Q: A proline sits within a helix near the C-terminus of chloramphenicol acetyltransferase from Pseudomonadota, among exposed hydrophobic side chains. That enzyme is the target, and the binder is a nanobody.

The target sequence is: MPHKHQRSTVVGNSPVSVGRFTYGYDNINIREWGEGAPLSIGAFCSIGSSIKIFLGGNHRSDWITTFPFGHIYQHDLGGQNITGHPASKGGVEIGNDVWIGEGATIMSGIKIGNGAIIAANATVTKNVDHYSIAGGNPASLIKKRFNEKIIELLLKLSWWDLPLENIKVVMPILSDAPNIATLKALLEIYRQ

The starting nanobody is: QVQLQESGGGLVQAGGSLRLSCAASGTISSIVLAGWYRQAPGKEREFVATIIGEDIILYADSVKGRFTISRDNAKNTVYLQMNSLKPEDTAVYYCAVLLGRNSDEAYWGQGTQVTVSS

Predicted complex (target, then binder):
């Protein structure tokens, strides 16, 4: 699938958008049951194989039964007027410059911040902050990629939003360890 | 309109030196970021050197210690001094610049051929 441009599509009832230069979108098994919760994925993401993203399908743990009488076998069991199944905790938002490792699962309603890394086989049940590495089942913070000052400067720079020709020029800088003086200089040029 | 004029390329023996220049004209804006890139036949364009402002300089590992990027603000010109040249340095060299502050647009030169004979 071409991935040089932002793309939009619909999976079932769920709007899906994918930012420019994100690759591996076709590896995602998007799980939805008509709830209409959206999926957005930013630019320059690296998406591993066998990814699963839930946009709904939640059963009610706060009802006497978890069985979805209003959705499954409704005519056999008389559930035609029961509402509240399937449920969703909302859409999934994945930021820019995110790396999602092979086999990861992302639950409905999750936000994954810019520059985050989701370790292989992680099950993400809570939001992941910008520039954080999360892993495990349930996933938890392993570490921040950088100190708070560098993260602040990177978020202000938002290099993934720059015109393509500018990205090509600064790409060697982006492909190296961050340096506060360098990031400040780029901010002077692009973001004042 | 902005024009970039590259010069200084040519044929040189291995171990020799060349100095490339990239002058910006058609604008009152100063160069705030500049870089040199090169492309050999059949290969992808690769980074060589960049300079941001006066003080921040980065080189590709393959040229570090042999090449020096510099600028002359009065002439709105960026230079690449290439010493100890090797046949592997043979390529078309391109400059790219950003002019003024808050520029959203990069300008690229037409390229200048550097050929290093063994």

How do the two meet?

A: Every structure here is modeled, so each effect on binding is a prediction, not a measurement. Numbering runs sequentially along each chain, with no antibody scheme.

That proline, the target's Pro172, lies against the nanobody's framework Phe47. In CDR1, Val32 and Leu33 cover the target's Ile189. In CDR2, Thr50, Ile52 and Leu58 gather around the target's Ile173, and Ile56 touches its Thr182. In CDR3, Leu98 meets the target's Tyr190, Arg101 pairs with its Glu188, and Ala106 rests against its Glu165. Framework Tyr37 and Trp108 hydrogen-bond to the target's Val169 backbone and Glu165, respectively.

Q: Each step alters the working design, the best one so far. What does G100K do in CDR3?

A: It is predicted to weaken binding. The nanobody's Gly100 has no lasting contact with the target, yet with lysine the model cannot place the binder reliably. The contacts don't explain this, though the loop may need glycine's backbone freedom. Gly100 stays.

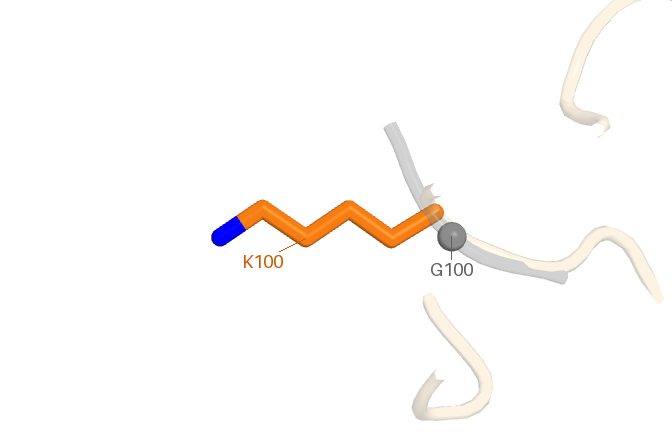
G100K, with the old side chain gray and the new one orange; target residues, blue in these close-ups, are too distant to appear here. Each close-up shows one of several predicted models, with close polar atoms joined by dashes; only those that persist from model to model count as bonds in the text.

Q: What about T50D, in CDR2?

A: The variant is less likely to bind, by the model. Thr50 touches the target's Ile173, while the aspartate version finds no dependable binding position. Burying a charge against a hydrocarbon side chain means shedding water with nothing to replace it, which is the probable cost. The change is dropped.

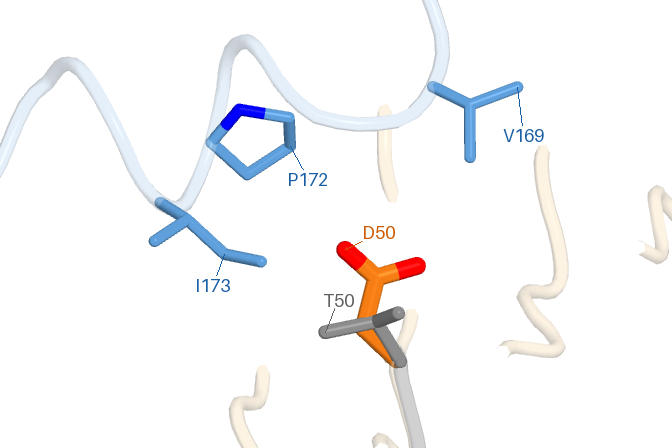
T50D beside the target's Val169, Pro172 and Ile173.

Q: How does R101Q+N102I fare in CDR3?

A: Together they are predicted to destabilize the complex. Arg101 forms a salt bridge with the target's Glu188 and leans on Gln192, while Asn102 only grazes the target's Ile189 and Gln192. The variant has no trustworthy arrangement to inspect. Losing the charge pair is a plausible cause, but neither change is isolated, and neither is kept.

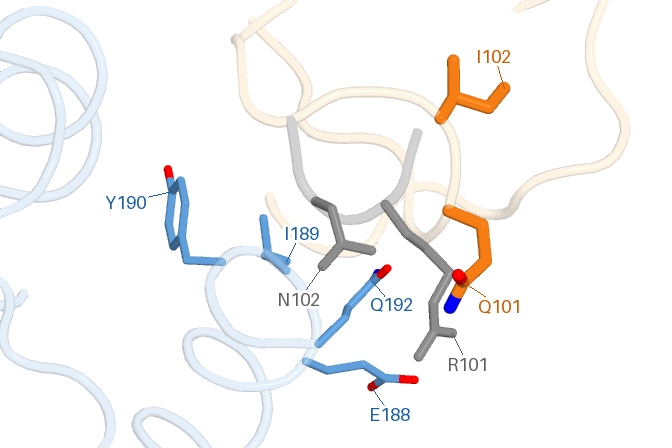
R101Q+N102I with the target's Glu188, Ile189, Tyr190 and Gln192.

Q: And L99D, in the same loop?

A: Binding is predicted to weaken. Leu99 makes no consistent contact with the target, but with aspartate the modeled placement becomes uncertain. No lost contact accounts for that; perhaps the leucine supports the loop's shape. The working design is still the starting sequence.

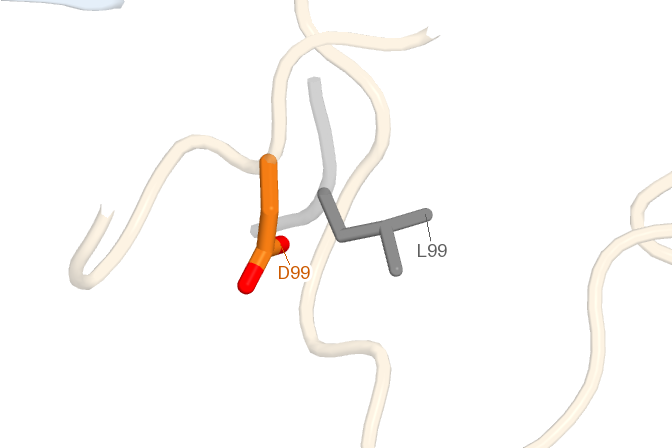
L99D overlaid on the working design's pose, with no target residue near enough to draw.

Q: What happens with T50L in CDR2?

A: This change is predicted to stabilize the complex. Threonine reaches the target's Ile173, whereas leucine spans both Ile173 and Val169. A larger, wholly nonpolar side chain seems to fill this hydrophobic spot better, which also fits the result with aspartate. Leu50 enters the working design.

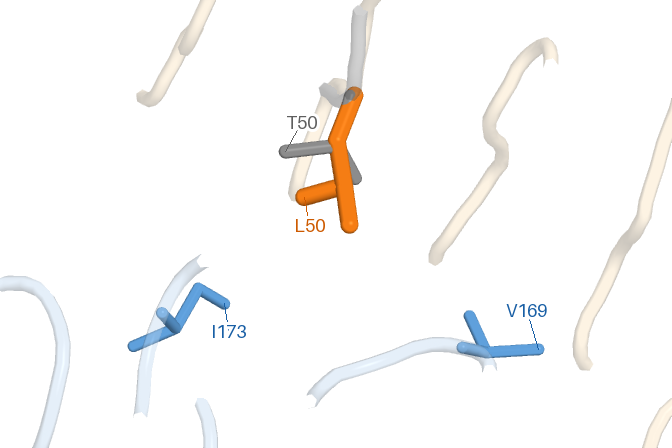
T50L next to the target's Val169 and Ile173.

Q: Farther along CDR2, what does I56M do?

A: It makes the nanobody less likely to bind, by the model. Ile56 touches the target's Thr182, and methionine extends that to Ala181 and Ala185. Elsewhere, the binder's Asn102 loses a hydrogen bond to the target's Gln192. Touching more residues need not mean a better fit, and a flexible methionine may cost more to hold still than it returns. Ile56 remains.

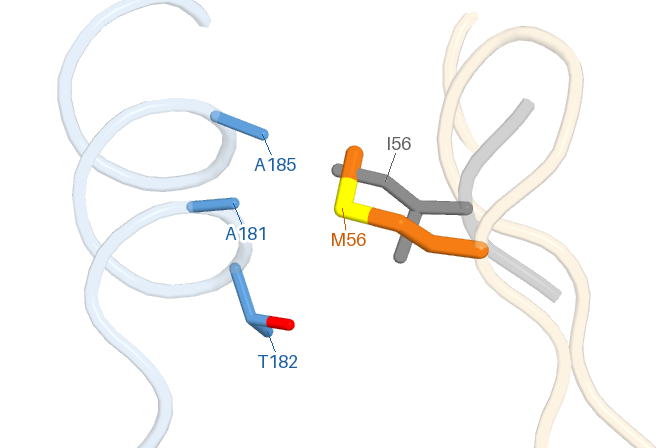
I56M against the target's Ala181, Thr182 and Ala185.

Q: What comes of I52P+A96W, in CDR2 and CDR3?

A: The pair is predicted to destabilize the complex severely. In the working design, Ile52 lies against the target's Leu186, and Ala96 just brushes its Val169. The model gives the variant no convincing placement. Proline could distort CDR2, and tryptophan could be too bulky for alanine's space, but their effects cannot be separated. Both are discarded.

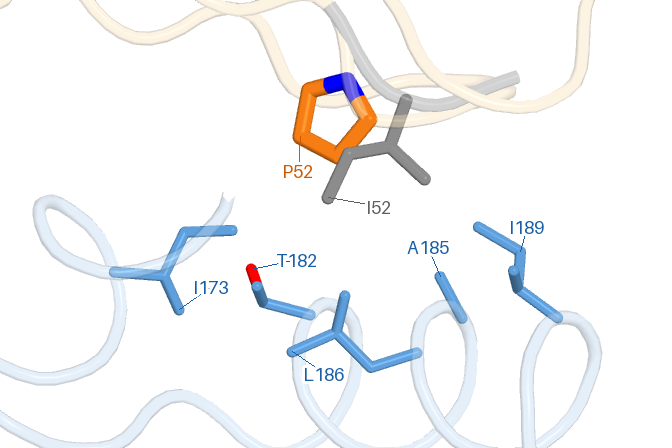
I52P overlaid on the working design's pose, near the target's Ile173, Thr182, Ala185, Leu186 and Ile189.

Q: How about L58K, in CDR2?

A: Lysine is predicted to strengthen binding. Leu58 touches the target's Ile173 at this stage. Lys58 lies along both Pro172 and Ile173 and ends in a salt bridge with the target's Asp176. Its hydrocarbon stem can apparently do leucine's job while its charged tip reaches an acid at the patch's edge. The change is carried forward, even though the binder's Asn102 loses its hydrogen bond to the target's Gln192.

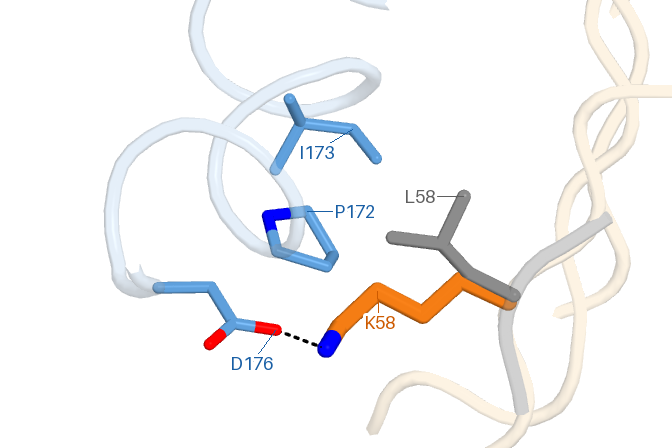
L58K with the target's Pro172, Ile173 and Asp176.

Q: What does K58R+A106E do, across CDR2 and CDR3?

A: That variant is far less likely to bind, by the model. Beforehand, Lys58 has its contacts with the target's Pro172, Ile173 and Asp176, and Ala106 adjoins the target's Glu165. Afterward, no reliable arrangement emerges. Arginine keeps the positive charge, while Glu106 would put one acid beside another, so repulsion is the likelier explanation. Arginine is never tried alone, however, and may contribute. Neither change stays.

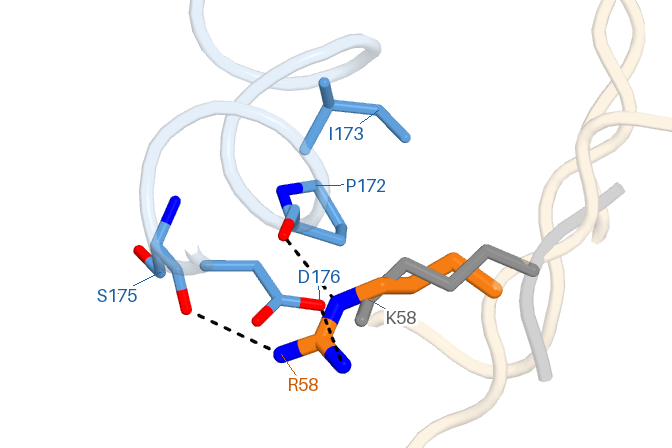
K58R near the target's Pro172, Ile173, Ser175 and Asp176.

Q: What is the effect of N102F in CDR3?

A: Predicted binding is essentially unchanged. Here Asn102 shares a backbone-to-backbone hydrogen bond with the target's Ile189, while phenylalanine instead rests on the target's Gln192. The binder's Leu50 also slips off the target's Val169, and Ala106 leaves Glu165. The new contact may simply offset the losses, and the working design keeps Asn102.

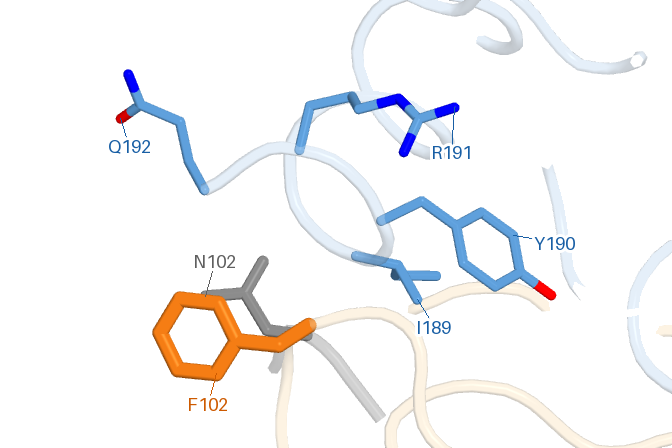
N102F alongside the target's Ile189, Tyr190, Arg191 and Gln192.

Q: And I56L, in CDR2?

A: The nanobody is about as likely to bind as before, by the model. Leucine touches the target's Ala181 where isoleucine touches Thr182, and the binder's Leu50 loses the target's Val169. Either branched side chain seems acceptable here, unlike the longer methionine. Ile56 is retained.

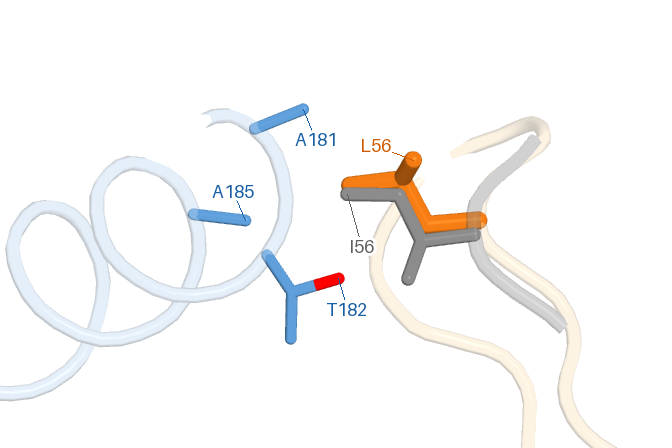
I56L by the target's Ala181, Thr182 and Ala185.

Q: How does R101K+A106M turn out in CDR3?

A: The complex is predicted to be stabilized. By now Arg101 only leans on the target's Gln192, whereas Lys101 lies against Glu188 and restores the salt bridge. Met106 trades alanine's contact with the target's Glu165 for Asn166 and Val169. The binder's Ile56 also gains the target's Ala181 and its Asp104 gains Pro163, while Leu50 loses Val169. The charge pair and the longer nonpolar side chain could each help, so the credit cannot be assigned. Both join the working design.

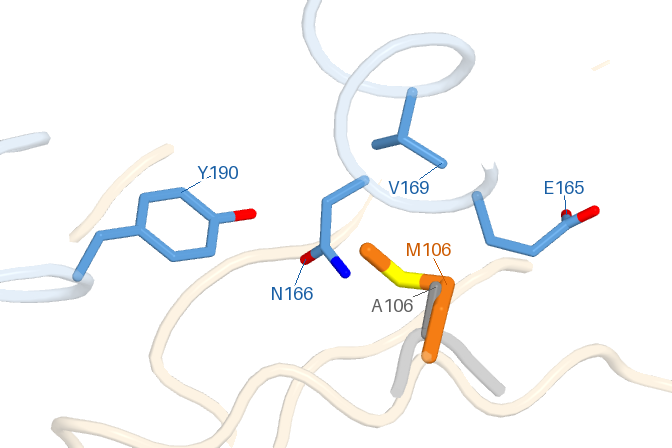
A106M among the target's Glu165, Asn166, Val169 and Tyr190.

Q: What does K58L, a return to the starting residue, do?

A: It is predicted to weaken binding. Leucine keeps lysine's contacts with the target's Pro172 and Ile173 but cannot form the salt bridge to Asp176. Because the same hydrophobic partners remain, this is good evidence that the charge pair is what lysine adds. Lys58 stays.

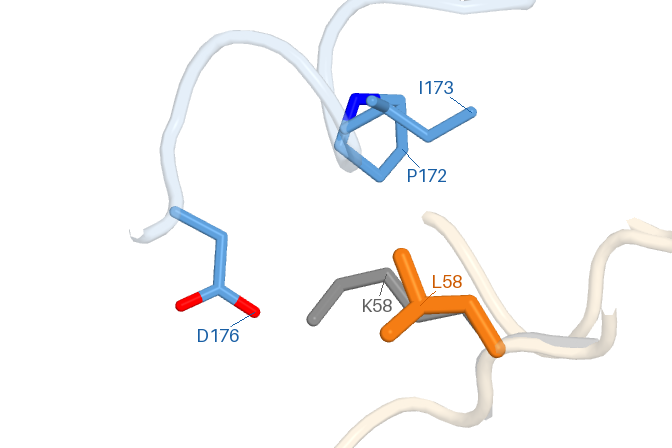
K58L beside the target's Pro172, Ile173 and Asp176.

Q: What about L50I+G53E, both in CDR2?

A: With these, the nanobody is more likely to bind, by the model. Leu50 now touches only the target's Ile173, and isoleucine reaches Val169 as well. Gly53 hardly meets the target's Ile189, while Glu53 settles against Ala185 without forming a salt bridge.

The interface shifts elsewhere too. The binder's Leu33 gains the target's Val170, Lys101 gains Ile189, and Lys58 hydrogen-bonds to the Pro172 backbone. The binder's Ile56 loses the target's Ala181, and Asn102 loses its hydrogen bonds to the Ile189 and Gln192 backbones. A snugger fit on the hydrophobic patch may explain the gain, but neither change is tested alone. Both are kept.

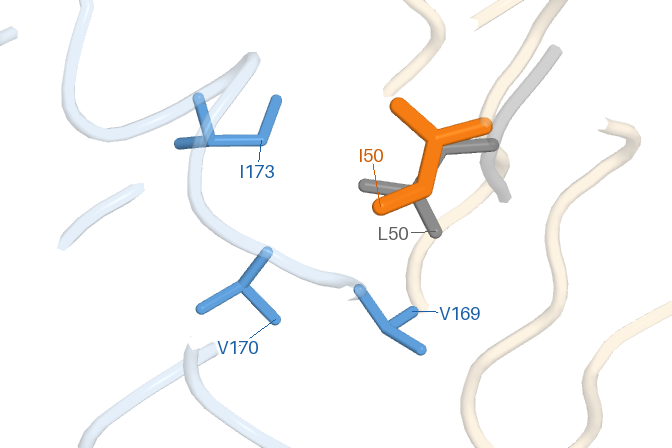
L50I with the target's Val169, Val170 and Ile173.

Q: What follows from L33N+I56F, in CDR1 and CDR2?

A: Binding is predicted to weaken sharply. Leu33 covers the target's Val170 and Ile189, and Ile56 touches its Thr182; the variant cannot be positioned with any assurance. Asparagine would put a polar amide on a hydrophobic surface, and phenylalanine may be too large for position 56. Either or both could be responsible, and neither is adopted.

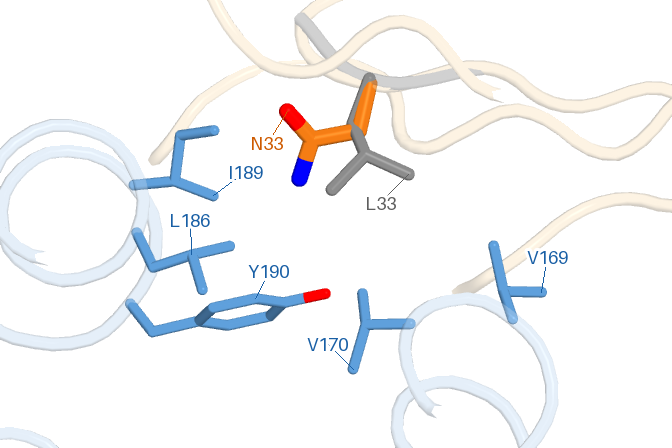
L33N overlaid on the working design's pose, near the target's Val169, Val170, Leu186, Ile189 and Tyr190.

Q: Which design is best overall?

A: The one carrying T50I+G53E+L58K+R101K+A106M relative to the start. It is far more likely to bind than the starting nanobody, by the model, and its interface is predicted with confidence.

Its sequence is: QVQLQESGGGLVQAGGSLRLSCAASGTISSIVLAGWYRQAPGKEREFVAIIIEEDIIKYADSVKGRFTISRDNAKNTVYLQMNSLKPEDTAVYYCAVLLGKNSDEMYWGQGTQVTVSS

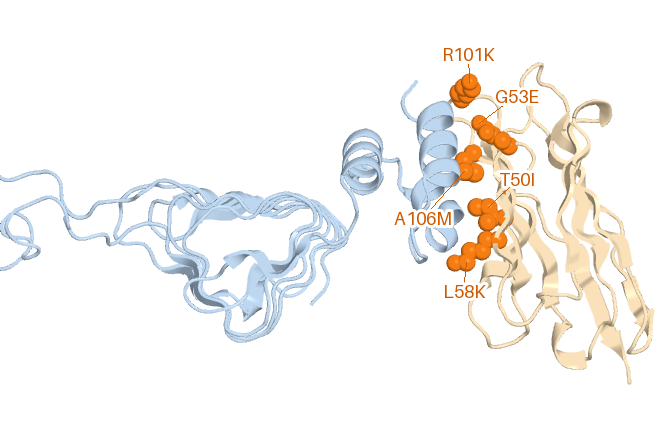
The whole final complex, with the target pale blue, the nanobody pale orange and the side chains that differ from the start as orange spheres.

Q: What does this target want from a binder?

A: The predictions favor nonpolar cover for its helical patch of Val169, Val170, Pro172, Ile173, Leu186, Ile189 and Tyr190. The nanobody supplies that through Val32, Leu33, Phe47, Ile52, Leu98 and a branched hydrophobic residue at 50, with isoleucine or leucine at 56 toward the edge. Its Tyr37 and Trp108 add hydrogen bonds, though neither is varied.

At the rim, the predictions favor positive charges facing the target's acids: Lys58 opposite Asp176, the best-supported pairing, and Lys101 opposite Glu188. The binder's Met106 and Glu53 belong to the best design, but each arrives with another change.

They disfavor aspartate at binder position 50, methionine at 56, and the charged replacements tried at Leu99 and Gly100, although those residues make no steady contact with the target. On less certain evidence from paired changes, avoid an acid at 106, a polar residue at 33, proline at 52, bulky rings at 56 or 96, and loss of the positive charge at 101.